Student: How does an antibody grip a small helical surface where greasy side chains sit among charged ones? The target is the J domain of the uncharacterized Schizosaccharomyces pombe protein C3E7.11c.

Target sequence: DYYDILNISVDADGDTIKKSYRRLAILYHPDKNRENPEAAREKFQKLAEAYQVLSDPKLREKYDKLG

Starting antibody Fv: VH: EVQLVESGGGLVQPGGSLRLSCATSGFTSNIEQFSWVRQPPGKALEWLGFIRNFYGDETTEYSASVKGRFSISRDNSQSILYLQMNTLRAEDSATYYCARLDLETTELLYWGQGTSVTVSS VL: DIVMTQSPSSLAVSAGEKVTMSCKSSQSLLYEMFDINLLAWYQQKPGQSPKLLIYWASNRDSGVPDRFTGSGSGTDFTLTINGVQAEDLAVYYCKQMYSLDTFGGGTKLELK

Tutor: It has to bury nonpolar groups without stranding charges. Every structure and binding effect here is a computational prediction, not a measurement. Numbering is sequential along each chain; H: and L: mark the antibody's heavy and light chains, and unprefixed residues are the target's.

Student: L:Met97 touches Ile26 and Lys32, and hydrogen-bonds to Lys32 through its backbone. Does binding rise with L:M97S?

Tutor: No, predicted binding stays flat, so we keep the starting design. Serine loses the packing but retains the backbone bond, suggesting that the long side chain is dispensable here.

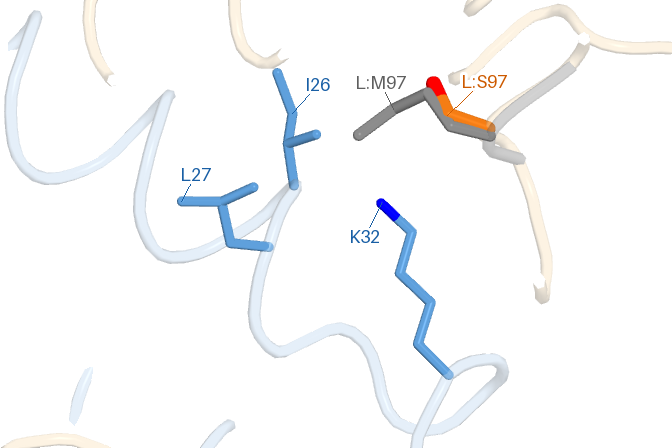
L:M97S beside Ile26, Leu27 and Lys32, with the old side chain gray, the new one orange and target residues blue. Only one of the repeated predictions is pictured each time, with dashes for its possible hydrogen bonds; the text counts only contacts that most of the models share.

Student: Does H:Y55P + H:E104Y bind better? H:Tyr55 lies against Ile5, Asn7, Leu24 and Tyr28 and hydrogen-bonds to Ile5 and Lys43; H:Glu104 has no steady contact.

Tutor: No, modelled binding is about the same. Proline only grazes Lys43, but H:Tyr104 engages Arg23 and H:Phe54 reaches Tyr28, perhaps offsetting the losses.

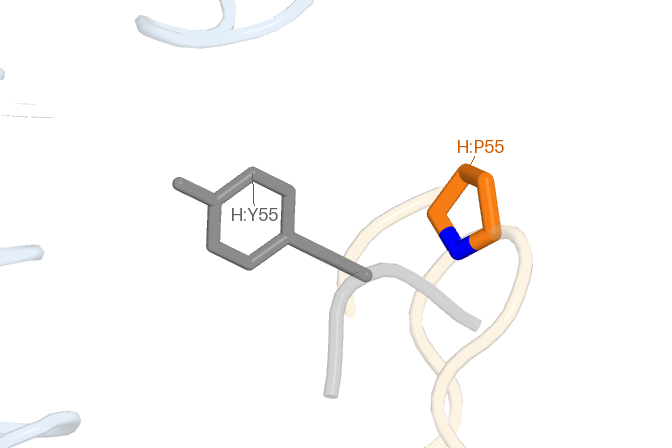
H:Y55P, with the old binder overlaid on the new model and no target residue near enough to draw.

Student: Would H:Y55M + H:D57S + H:E104Y be preferred? It also replaces H:Asp57, which forms a salt bridge with Lys43.

Tutor: No, the starting design is predicted to bind better. Methionine keeps Leu24 and the backbone bond to Lys43, serine loses the bridge, and H:Tyr104 only brushes Arg23. Losing both ring and charge may be too much, though their effects aren't separated.

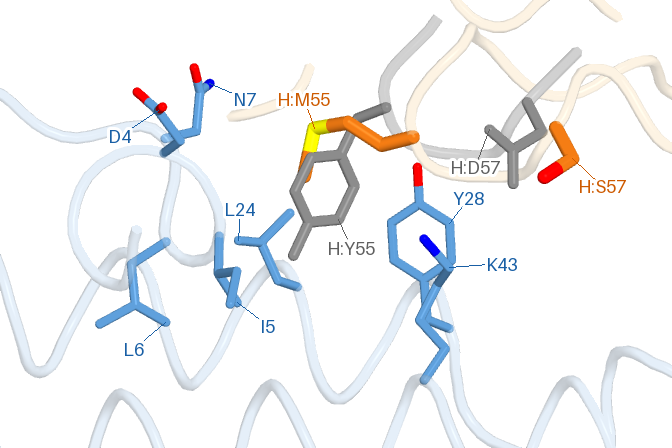
H:Y55M + H:D57S near Ile5, Asn7, Leu24, Tyr28 and Lys43.

Student: Which way, if any, does H:N30K + L:Y31R + L:M97S move binding? H:Asn30 has no steady contact, L:Tyr31 rests on Ile26 and His29, and L:Met97 meets Ile26 and Lys32.

Tutor: Upward, in the prediction, and this becomes the working design. L:Arg31 keeps His29 and pairs with Asp31, L:Ser97 keeps its backbone bond, and H:Lys30 grazes Asn7. Nearby, L:Ser99 gains a backbone bond to Lys32, and L:Asp101 a salt bridge to it. Complementing the charges of this loop may help, but this mutant alone can't assign credit.

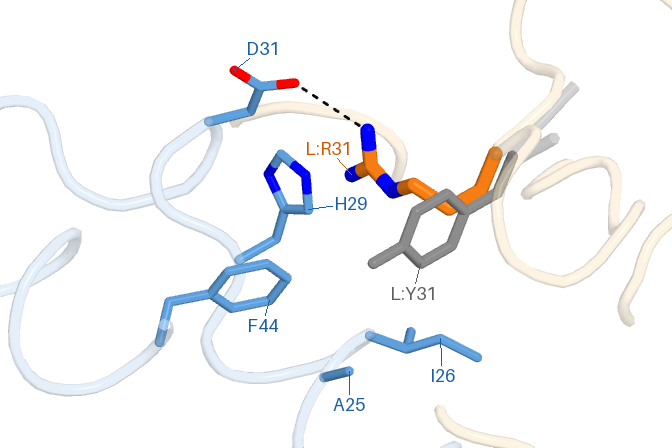
L:Y31R among Ala25, Ile26, His29, Asp31 and Phe44.

Student: How does H:L103F + L:R31V change engagement? H:Leu103 skims Arg23 and Leu27, while L:Arg31 holds His29 and Asp31.

Tutor: It greatly weakens predicted engagement. Phenylalanine spreads across Ser20, Arg23, Leu24 and Leu27, but valine makes no steady contact. Losing the Asp31 pairing is a plausible cause, though the new ring could contribute.

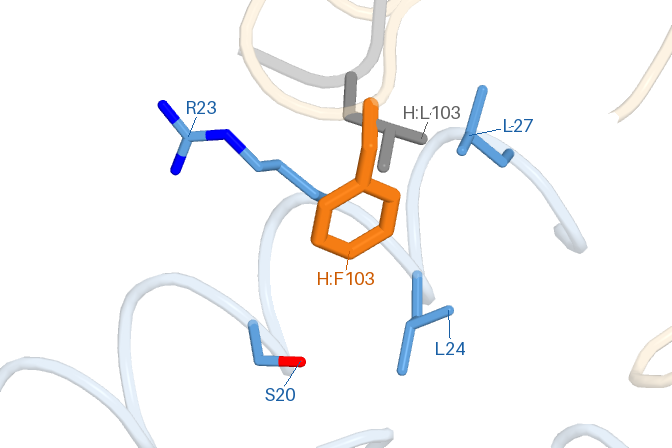
H:L103F against Ser20, Arg23, Leu24 and Leu27.

Student: Is binding preserved in L:R31M + L:F34W + L:S99Y? Besides the arginine, this replaces L:Phe34, against Tyr21, Arg22 and Ala25, and L:Ser99, with its backbone bond to Lys32.

Tutor: No, computed binding is sharply reduced. Methionine touches Ile26, His29 and Lys32, tryptophan adds Ile26, and tyrosine lies along Lys32 and Arg34. The extra packing apparently can't replace the lost polar bonds, Asp31's among them, or the bulk itself may fit poorly.

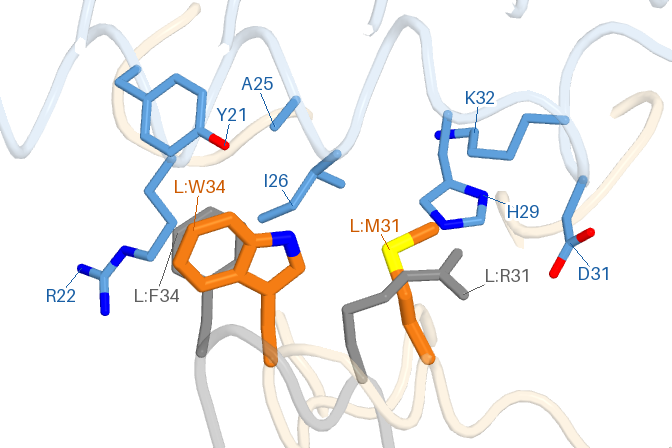
L:F34W + L:R31M near Tyr21, Arg22, Ala25, Ile26, His29, Asp31 and Lys32.

Student: H:Ser29 has no steady target contact. Does binding rise with H:S29L?

Tutor: No, the prediction stays level. Leucine finds no partner either, so its added nonpolar surface probably goes unused.

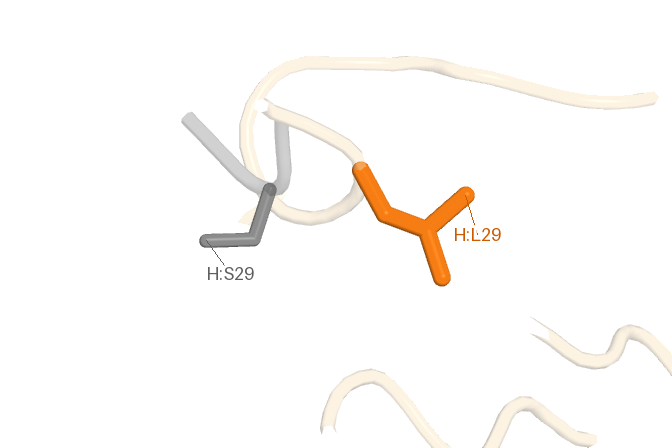
H:S29L, with the old binder superimposed on the new model and no target residue close enough to show.

Student: Does L:R31Y alone improve binding? It swaps the arginine touching His29 and Asp31 for the original tyrosine.

Tutor: No, it is predicted to bind far worse. Tyrosine touches Ile26 and His29 but leaves Asp31 unpaired, and the bonds from L:Ser99 and L:Asp101 to Lys32 vanish. This isolates the arginine's importance in the working design. Its charge probably anchors the loop, which fits the valine and methionine mutants too.

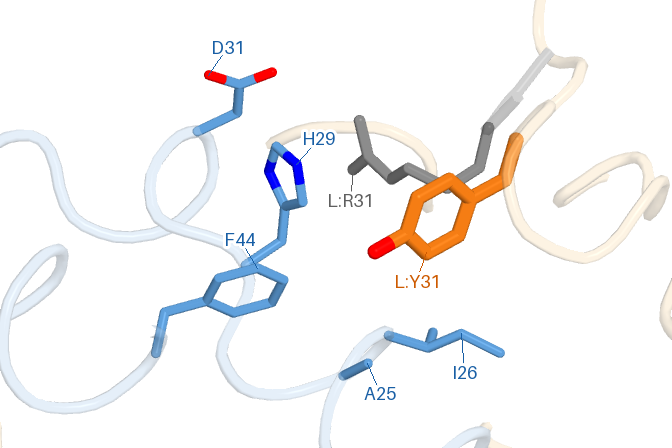
L:R31Y beside Ala25, Ile26, His29, Asp31 and Phe44.

Student: Would H:L103M + L:S99N be preferred? H:Leu103 lightly touches Arg23 and Leu27, and L:Ser99 bonds to Lys32 through its backbone.

Tutor: No, neither has a predicted edge, so the working design stays. Methionine settles on Leu27, and asparagine keeps the backbone bond while touching Asp31. L:Asp101 loses its bridge to Lys32, so small gains and losses may cancel.

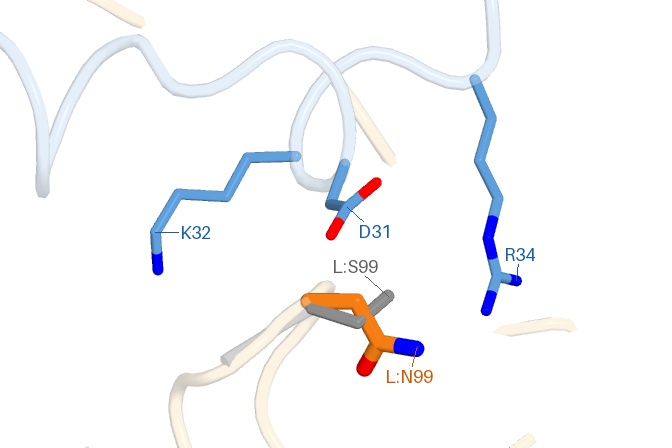
L:S99N near Asp31, Lys32 and Arg34.

Student: In the working design, L:Asp101 pairs with Lys32. In what direction does L:D101Y move binding?

Tutor: Steeply downward, by the model. Tyrosine makes no steady contact, and L:Ser99 also loses its bond to Lys32. The previous mutant shed the salt bridge without a net penalty, so the ring may additionally disturb this binder loop.

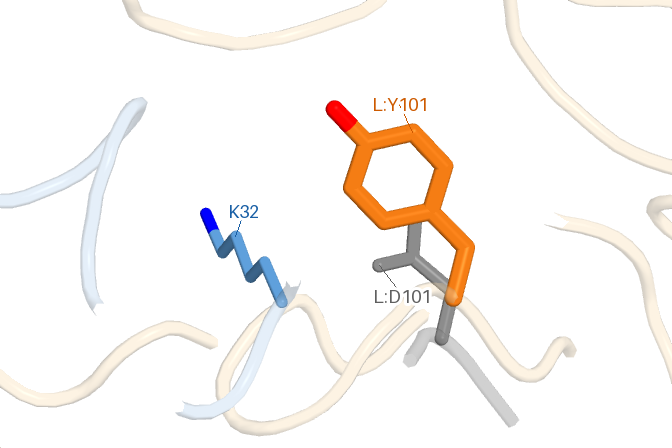
L:D101Y beside Lys32.

Student: L:Trp56 lies against Arg22 and Ile26. How does L:W56Y change engagement?

Tutor: It weakens modelled engagement. The smaller ring keeps Ile26 but loses Arg22. An indole offers arginine a broad aromatic face, which tyrosine may be unable to supply from here.

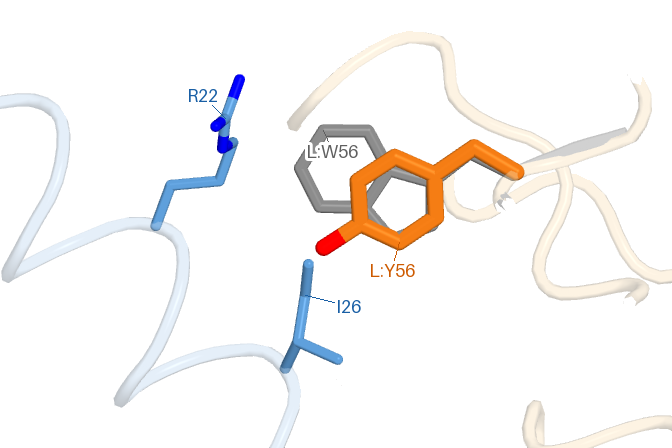
L:W56Y with Arg22 and Ile26.

Student: Is binding preserved if that same tryptophan undergoes L:W56E?

Tutor: Yes, predicted binding is essentially preserved, though with no gain we keep tryptophan. Glutamate forms a salt bridge with Arg22, while L:Ile36 picks up Ile26. Together, the two substitutions suggest that what counts is engaging Arg22, by ring or by charge.

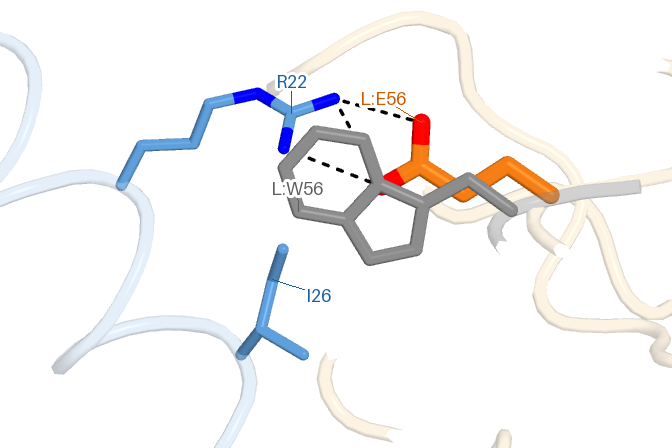
L:W56E with Arg22 and Ile26.

Student: H:Asn53 hydrogen-bonds to Tyr28. Does binding rise after H:N53S?

Tutor: Yes, computed binding rises, making this the working design. Serine keeps the bond, H:Ile31 gains Leu24 and a backbone bond to Tyr28, and H:Gln33 bonds to the Leu27 backbone. The shorter side chain may let the heavy chain settle closer, outweighing the loss of the L:Ser99 and L:Asp101 bonds to Lys32.

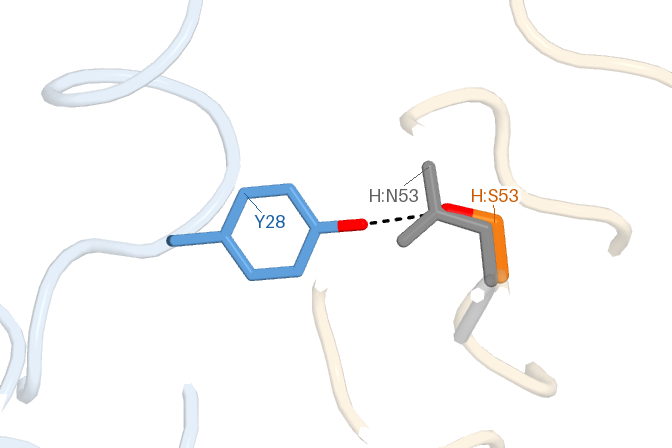
H:N53S next to Tyr28.

Student: Does L:F34L + L:S97V + L:Y98N bind better? L:Phe34 now covers Tyr21, Arg22, Ala25 and Ile26, L:Ser97 has its backbone bond to Lys32, and L:Tyr98 grazes Asp31 and Lys32.

Tutor: No, expected binding is much worse. Leucine loses Ile26, valine keeps the backbone bond, and asparagine only brushes Asp31. The recently gained hydrogen bonds from H:Ile31 and H:Gln33 also disappear. Removing two rings may reseat the antibody, but no single mutation can be blamed.

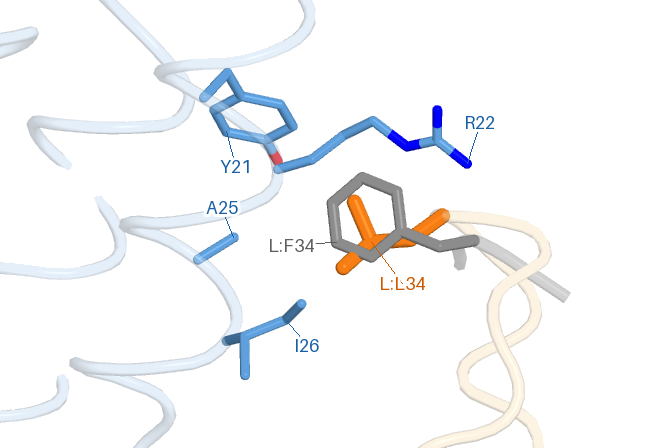
L:F34L against Tyr21, Arg22, Ala25 and Ile26.

Student: Would H:L101I + L:S97M be preferred? H:Leu101 touches Leu27, and L:Ser97 bonds to Lys32 through its backbone.

Tutor: Yes, it is predicted to bind better and becomes the working design. Isoleucine keeps Leu27, and methionine regains Ile26 while retaining the backbone bond. L:Ser99 and L:Asp101 re-engage Lys32, and H:Gln33 meets Tyr28, although H:Ser53 loses its hydrogen bond. A snugger fit around Ile26 and Leu27 is plausible, but methionine and serine were equivalent earlier, and neither mutation is isolated here.

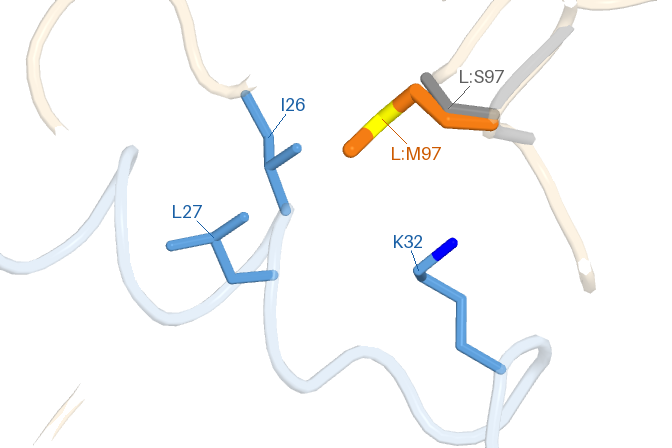
L:S97M near Ile26, Leu27 and Lys32.

Student: Which design is best overall?

Tutor: That one, carrying H:N30K + H:N53S + H:L101I + L:Y31R, with L:Met97 restored. Its interface is confidently modelled, and its predicted binding is far better than the start's.

Final sequence: VH: EVQLVESGGGLVQPGGSLRLSCATSGFTSKIEQFSWVRQPPGKALEWLGFIRSFYGDETTEYSASVKGRFSISRDNSQSILYLQMNTLRAEDSATYYCARIDLETTELLYWGQGTSVTVSS VL: DIVMTQSPSSLAVSAGEKVTMSCKSSQSLLREMFDINLLAWYQQKPGQSPKLLIYWASNRDSGVPDRFTGSGSGTDFTLTINGVQAEDLAVYYCKQMYSLDTFGGGTKLELK

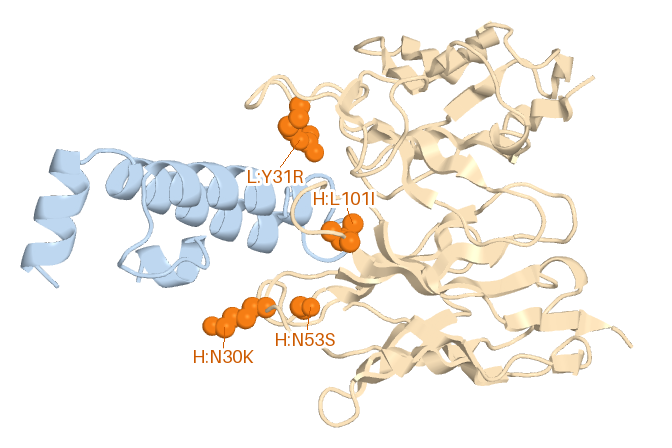
The final complex, with the target pale blue, the binder pale orange and side chains that differ from the start as orange spheres.

Student: So what does this target want from a binder?

Tutor: The predictions favor nonpolar cover on the helix and matching charges on the adjoining loop. On the helix, L:Phe34, L:Leu38, L:Trp56 and L:Met97 surround Ile26, H:Ile101 meets Leu27, and H:Tyr55 lies over Leu24 and Tyr28. Arg22 accepts either tryptophan or glutamate at L:56, and a small serine at H:53 is favored over asparagine beside Tyr28.

On the loop, the clearest preferences are L:Arg31 facing Asp31 and L:Asp101 near Lys32, which also takes backbone bonds from L:Met97 and L:Ser99. Framework residues L:Asp1 and H:Lys67 pair with Arg34 and Glu35, though their contribution is untested.

The predictions argue against uncharged replacements at L:31, tyrosine at L:56 or L:101, and the combined swap of L:34, L:97 and L:98 that removes both rings. Extra hydrophobic contact is not expected to help when it costs Asp31 its partner.